Biochemist: This site on DsbG, a thiol:disulfide interchange protein from Acidithiobacillus, mixes small nonpolar side chains and exposed backbone with charged groups. How does an antibody Fv cover the greasy parts without paying too much to strip water from the rest?

The target sequence is MDPNCIWCHRFYEKAMPLVRSGKLHLRVALVGYLKPTSAAKAAAILAAENPAQALAFDESHFNVITEEGGIRPDYQAPLAIRRAVSDNTQLLAETGEEATPTLLYYTKAKRWHLQHGLGLLGLHNILATIA

The starting heavy and light chains are VH: EVQLVESGGGLVKPGGSLRLSCAASGFTFSEYYMHWVRQTPEKRLEWVATIDFYGLFKYFPDSVKGRFTISRDNAKNSLYLQMNSLRAEDTAVYYCARGYRLDGSYRWVGMDVWGQGTTVTVSS VL: DIVMTQTPLSLSVTPGQPASISCKSSQRRPFSGIKSRLNWYLQKPGQSPQLLIYYASNRFSGVPDRFSGSGSGTDFTLKISRVEAEDVGVYYCMQSSITRATFGGGTKVEIK

Predicted structure:
Amino acid sequence: MDPNCIWCHRFYEKAMPLVRSGKLHLRVALVGYLKPTSAAKAAAILAAENPAQALAFDESHFNVITEEGGIRPDYQAPLAIRRAVSDNTQLLAETGEEATPTLLYYTKAKRWHLQHGLGLLGLHNILATIA
Amino acid sequence: EVQLVESGGGLVKPGGSLRLSCAASGFTFSEYYMHWVRQTPEKRLEWVATIDFYGLFKYFPDSVKGRFTISRDNAKNSLYLQMNSLRAEDTAVYYCARGYRLDGSYRWVGMDVWGQGTTVTVSS
Amino acid sequence: DIVMTQTPLSLSVTPGQPASISCKSSQRRPFSGIKSRLNWYLQKPGQSPQLLIYYASNRFSGVPDRFSGSGSGTDFTLKISRVEAEDVGVYYCMQSSITRATFGGGTKVEIK
């Protein structure tokens, strides 16, 4: 997910009720390439004492008009944190398309599926297929 | 009016160091990824380094990783390449280049503005 | 590592005749999408490289429509429908991600 991605934000809004109810387990890899502040926002989230709460803050304060996450960027994050976000961004680039959100899930057909973006039906279609 | 101007090239012995500079003008420098690309005497182009908007992410090919570093000073509209442990195969014309952005995106998809280049010669 | 192979290495063309340059990647990108980050550049004699094509087929601003790019996966082509004297130089393909770039070896285009 990129902190400034409106499609990541829409996914997060729909997914979190299912995560809170235990119907979905979600693991998030942060990337930072969509906007000049993305890298520093991703670093701020990952460096927080509670990254899940920092992500929730970014998404709950998301500006849908400017398409910007609400967390304050951290341009002085530790090198290890900056490398982790840059490595995640490089992994996404190596999938052949730099799309956010990009989803990896195991299907009922016993296969891993990589989805760039959400598609027309979005999260509903993914949930119908997931094992 | 969009311009990139490289400087700092010269003759250096193997094992030596050089620092290249690139002065940018005519655009909002902090809104662009920046690159260094070199051209060998055989006219081969080789990508050397990439830096993101604020210098948080830096990328290099294996051929220069650990020997070269890239930096930028957005307040001075300047890009830098620090080259250490230079080898004869580093002899090239070094270009700075701006990442090309499509309208409504900050992602780079190519290199639309190139400087004139600065020559680095590594010779005994 | 990806290797980009260009053919031919040089091309001598009568003015007004078509030219075609091939660029081949050593491997397909995993999970390749419908868009390819494949560029074409022209370096005219004594000049820096200039961008001609991005996303395999999109002309950069100010590039004449006699230049066209095509291809996907591992095989890409630049075509010049009618070569003009100003088209002389070395043509390079480049494939990239946000985090790396690889150039082809170049194709020299000359006028007969």

Structural biologist: We can compare swaps, each made on the best design so far, the template. The structures are models and the binding effects are computed from them, so neither is measured. Numbering runs sequentially along each chain, not by an antibody scheme.

Biochemist: Heavy Phe57, in CDR-H2, lies against target Gly32, Ala39, Val85 and Ser86. Does the Phe57 to Met variant bind more tightly than the start?

Structural biologist: Yes, it is predicted to bind more tightly, and it becomes the template. Methionine loses target Val85 in this model but adds Tyr33 and Thr89. A flexible thioether chain probably follows the surface between loop and helices better than a rigid ring.

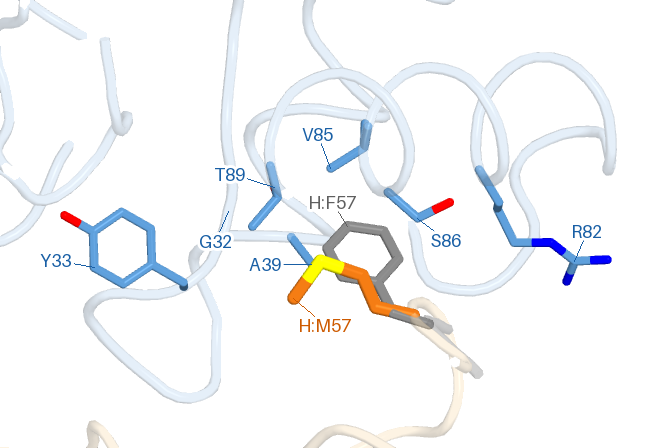
Heavy Phe57 to Met, with the old side chain gray, the new one orange, and target residues including Tyr33, Ala39, Ser86 and Thr89 blue. These views use one predicted model apiece and draw its polar contacts as dashes; the text goes by what most predictions agree on, which may be fewer bonds.

Biochemist: Next door, heavy Leu56 touches target Ala39, Ala40 and Arg82. How does Leu56 to Lys compare with the template?

Structural biologist: It probably underperforms by a wide margin, so leucine stays. The variant has no reliable modelled placement, but a positive charge would plausibly sit badly between two alanines and an arginine.

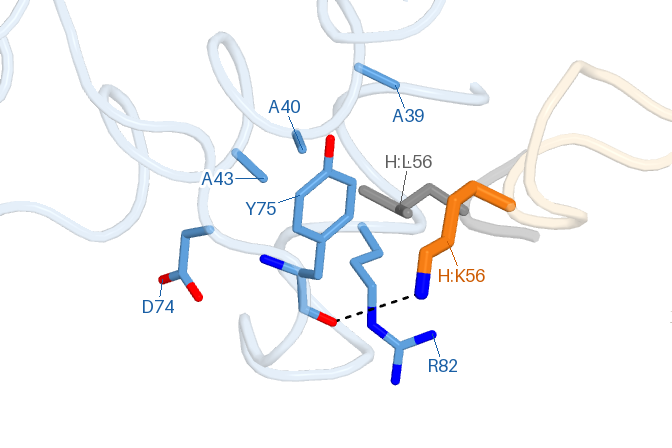
Heavy Leu56 to Lys, near target Ala39, Ala40 and Arg82.

Biochemist: Heavy Ser30, in CDR-H1, just grazes target Pro36. Does Ser30 to Ile bring stronger binding?

Structural biologist: No, predicted binding matches the template, which keeps serine. Isoleucine finds no lasting contact, so its extra hydrocarbon seems to have nothing to cover.

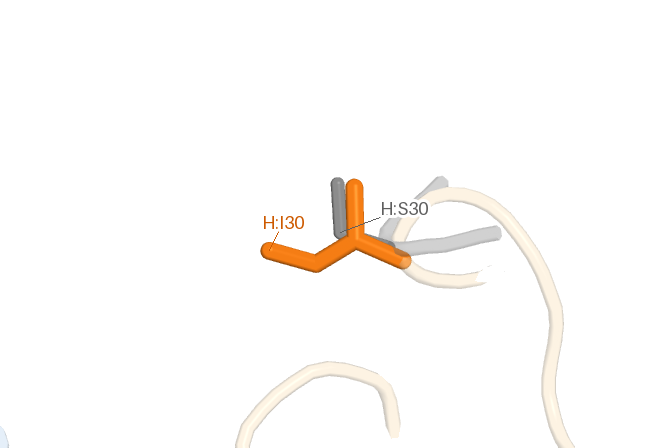
Heavy Ser30 to Ile, with no target residue close enough to draw.

Biochemist: In CDR-L1, light Phe31 rests on target Thr95 and Leu114. Does the Phe31 to Met variant bind more tightly?

Structural biologist: No, computed binding is essentially unchanged, and the swap is left out. Methionine lies against target Glu97 instead, apparently an even trade.

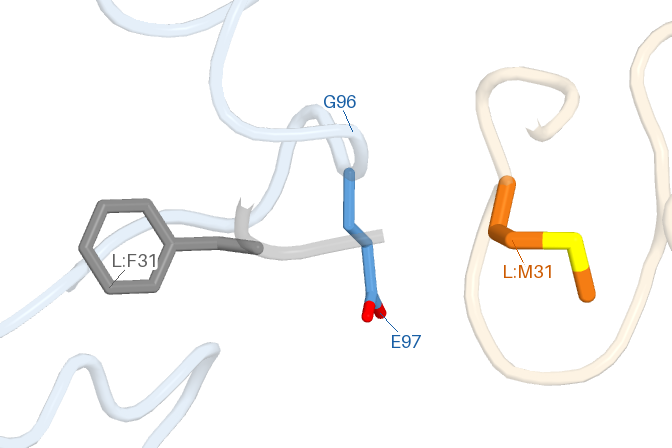
Light Phe31 to Met, near target Gly96 and Glu97, with the old binder overlaid on the new pose.

Biochemist: Light Thr99, in CDR-L3, meets a target helix at Thr89 and Gln90. How do you rate Thr99 to Trp?

Structural biologist: It probably falls far below the template, so it is dropped. No dependable pose emerges. My inference is that the indole is too bulky to sit so close to the helix.

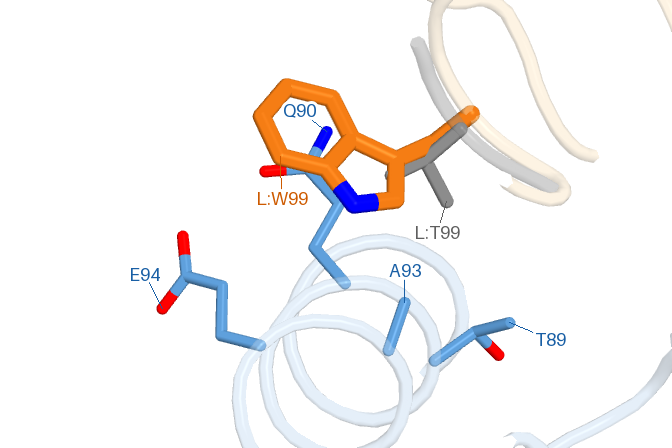
Light Thr99 to Trp, beside target Thr89, Gln90 and Ala93.

Biochemist: Against those same helix residues, does light Thr99 to Pro strengthen binding?

Structural biologist: No, predicted binding weakens sharply, and threonine stays. The placement is again uncertain. Proline is compact, so bulk cannot be the whole story here; it removes the hydroxyl and backbone NH and may distort the loop.

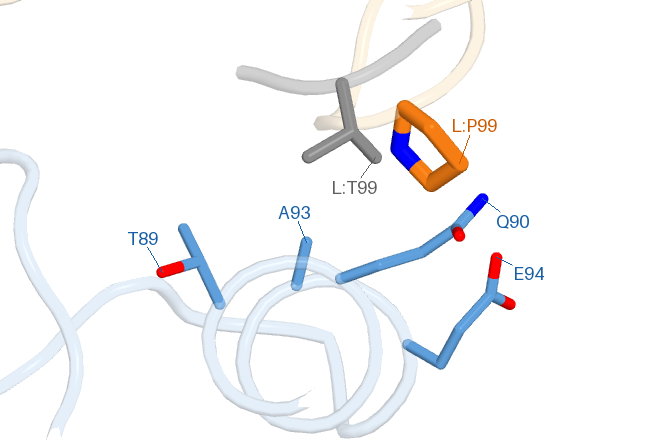
Light Thr99 to Pro, overlaid on the earlier design's pose, beside target Thr89, Gln90 and Ala93.

Biochemist: Back to light Phe31, on target Thr95 and Leu114. Does Phe31 to Lys give a tighter binder?

Structural biologist: Yes, modelled binding is tighter, and this becomes the template. Lysine holds no steady contact, so the contacts don't explain it. Since methionine makes no difference, losing the ring seems insufficient. Lysine may suit the solvent, or the nearby charges of target Glu97 and Glu98.

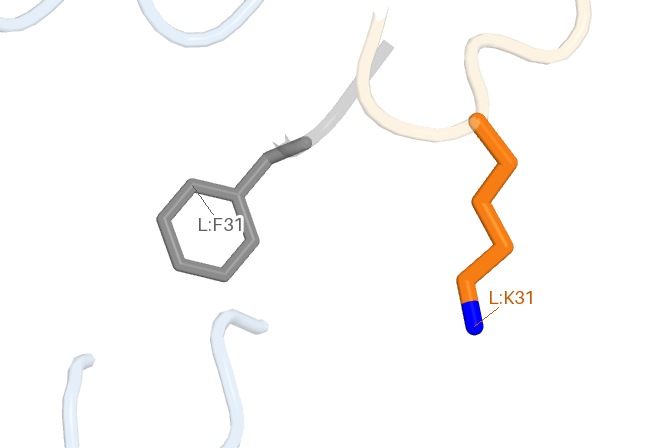
Light Phe31 to Lys, with the old binder overlaid on the new pose and no target residue close enough to draw.

Biochemist: Heavy Arg107, in CDR-H3, leans on target Tyr33. How does Arg107 to Gly fare?

Structural biologist: It probably underperforms badly, so arginine is kept. Glycine makes a backbone hydrogen bond with target Tyr33, heavy Arg101 reaches target Pro36, and light Ser32 bonds to target Glu98. However, heavy Tyr106 leaves target Lys35 and Pro36. The loop seems to rearrange, with the new contacts failing to repay the lost packing.

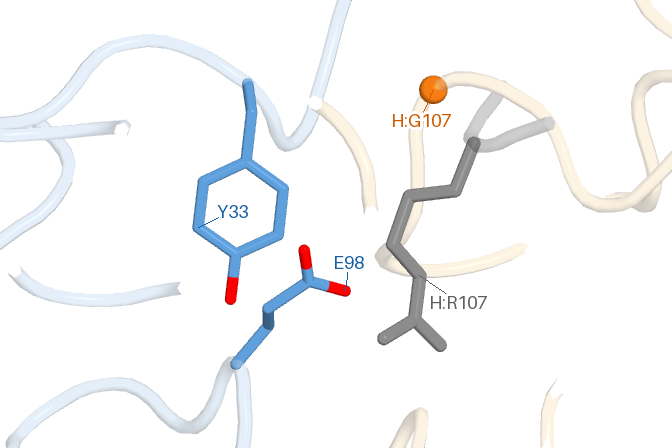
Heavy Arg107 to Gly, with target Tyr33 and Glu98.

Biochemist: Light Ile34, in CDR-L1, has no consistent partner on the target. Does Ile34 to Gly bring stronger binding?

Structural biologist: No, it is expected to match the template and is not carried forward. Glycine brushes target Glu97, and light Lys31 gains backbone hydrogen bonds with target Gly96 and Glu98. A floppier loop might offset their value.

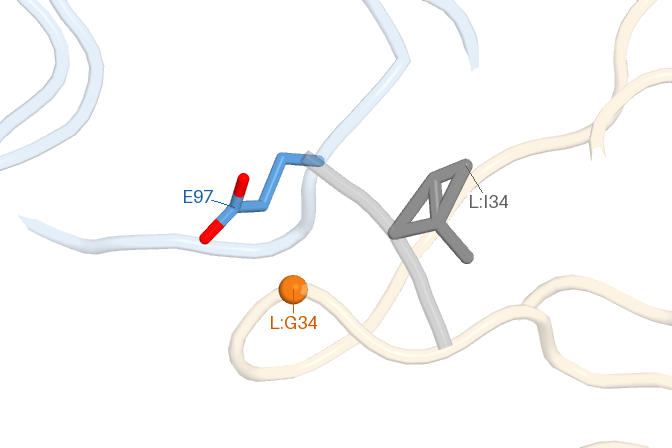
Light Ile34 to Gly, near target Glu97.

Biochemist: In the same loop, light Arg29 only skims target Gly96. Does the Arg29 to Val variant bind more tightly?

Structural biologist: Yes, it is predicted to, and it becomes the template. Valine itself has no stable contact. Light Lys31 pairs its backbone with target Gly96 and Glu98, and heavy Tyr33 hydrogen-bonds to the backbone of target Tyr33, while light Ile98 loses its backbone bond to target Glu98. Branched valine may favor a useful loop shape, though the previous trial shows that the Lys31 bonds don't guarantee a gain.

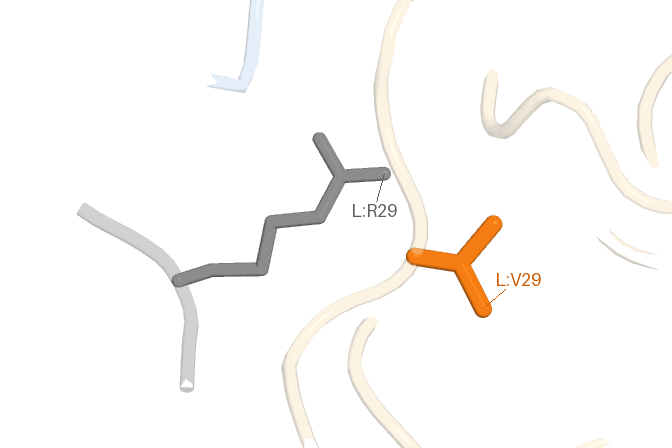
Light Arg29 to Val, with the old binder overlaid on the new pose and no target residue close enough to draw.

Biochemist: Heavy Tyr54, in CDR-H2, touches target Pro36 and Tyr75. How does Tyr54 to Ala compare?

Structural biologist: It probably matches the template, which keeps tyrosine. Alanine retains target Tyr75 but not Pro36, and heavy Tyr33 loses its hydrogen bond. Neither the ring nor that bond appears essential.

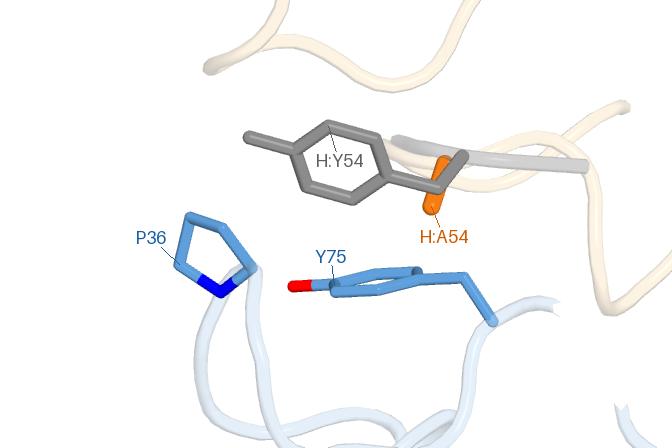
Heavy Tyr54 to Ala, with target Pro36 and Tyr75.

Biochemist: Its neighbor, heavy Phe53, covers target Lys35 and Pro36. Does Phe53 to Asp strengthen binding?

Structural biologist: No, computed binding is far weaker, so phenylalanine stays. There is no trustworthy pose to inspect. Aspartate might look like a partner for lysine, but this spot probably presents hydrocarbon, from the lysine's stem and the proline ring.

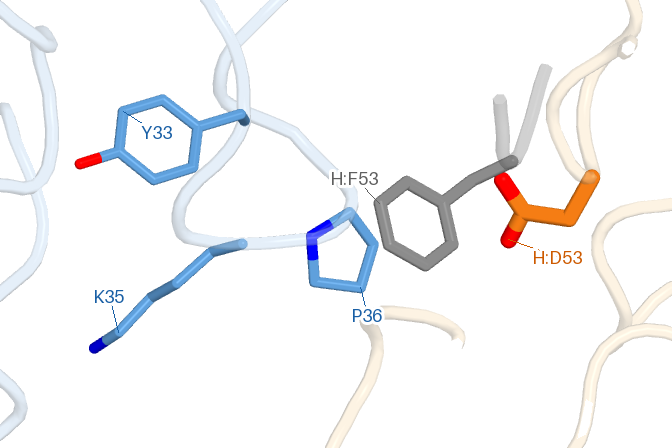
Heavy Phe53 to Asp, near target Tyr33, Lys35 and Pro36.

Biochemist: Heavy Met57 now nestles among target Gly32, Tyr33, Ala39, Val85, Ser86 and Thr89. Does the Met57 to Trp variant bind more tightly?

Structural biologist: No, predicted binding is much weaker, and methionine remains. The variant cannot be placed with confidence. With phenylalanine also behind methionine, the space probably suits a slim, adaptable chain over a broad ring.

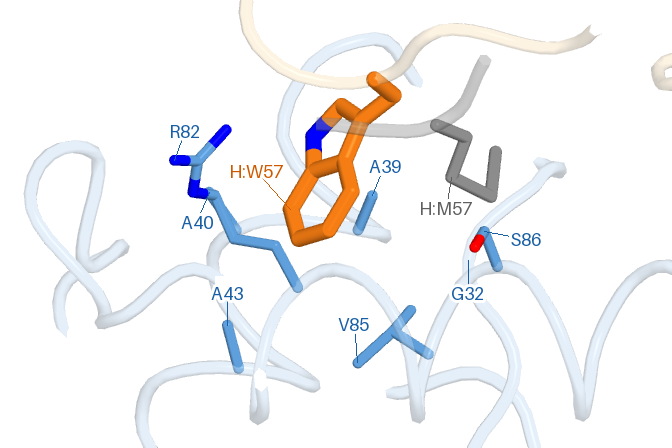
Heavy Met57 to Trp, among target Gly32, Ala39, Val85 and Ser86.

Biochemist: Light Thr99 now contacts target Thr89, Gln90 and Ala93. What is your assessment of Thr99 to Ser?

Structural biologist: It probably underperforms, so threonine is retained. Serine keeps only target Gln90. Light Ile98 regains its bond to target Glu98, but light Lys31 loses its own, and heavy Tyr33 and Met57 both let go of target Tyr33. Serine preserves the hydroxyl, which suggests that threonine's methyl helps seat the binder.

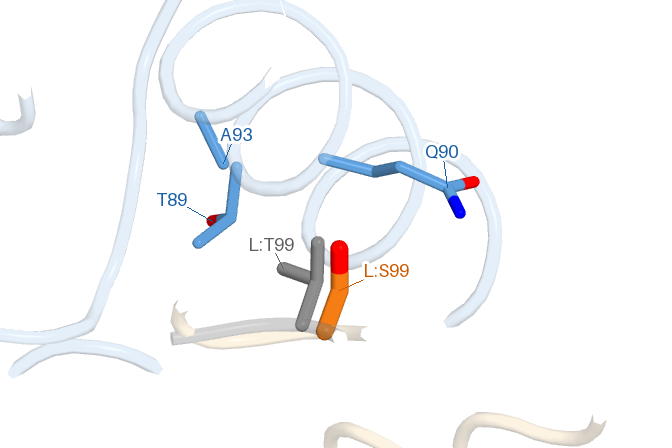
Light Thr99 to Ser, beside target Thr89, Gln90 and Ala93.

Biochemist: Which design ranks highest overall?

Structural biologist: The one combining heavy Phe57 to Met, light Phe31 to Lys and light Arg29 to Val. It is predicted to bind far better than the start, with moderate confidence in the modelled interface.

Its sequence is VH: EVQLVESGGGLVKPGGSLRLSCAASGFTFSEYYMHWVRQTPEKRLEWVATIDFYGLMKYFPDSVKGRFTISRDNAKNSLYLQMNSLRAEDTAVYYCARGYRLDGSYRWVGMDVWGQGTTVTVSS VL: DIVMTQTPLSLSVTPGQPASISCKSSQRVPKSGIKSRLNWYLQKPGQSPQLLIYYASNRFSGVPDRFSGSGSGTDFTLKISRVEAEDVGVYYCMQSSITRATFGGGTKVEIK

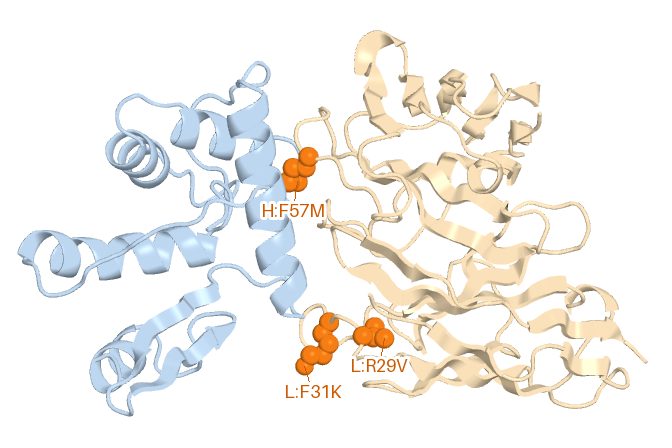
The whole final complex, with the target pale blue, the binder pale orange, and side chains that differ from the start as orange spheres.

Biochemist: So what does this target want from a binder?

Structural biologist: The predictions favor a nonpolar core in heavy CDR-H2: an aromatic ring at 53 over target Lys35 and Pro36, leucine at 56 against target Ala39 and Ala40, and flexible methionine at 57. They also favor heavy Arg107 along target Tyr33, and small, branched light Thr99 against the helix. Light CDR-L1 does best with valine at 29 and lysine at 31, perhaps indirectly. Its Ser32 and Arg37 offer target Glu98 a hydrogen bond and a salt bridge, though no swap tests them.

Heavy 30, heavy 54 and light 34 tolerate the swaps tried. The predictions argue against charge at heavy 53 or 56, rings at heavy 57, glycine at heavy 107, and enlarging, rigidifying or trimming light Thr99.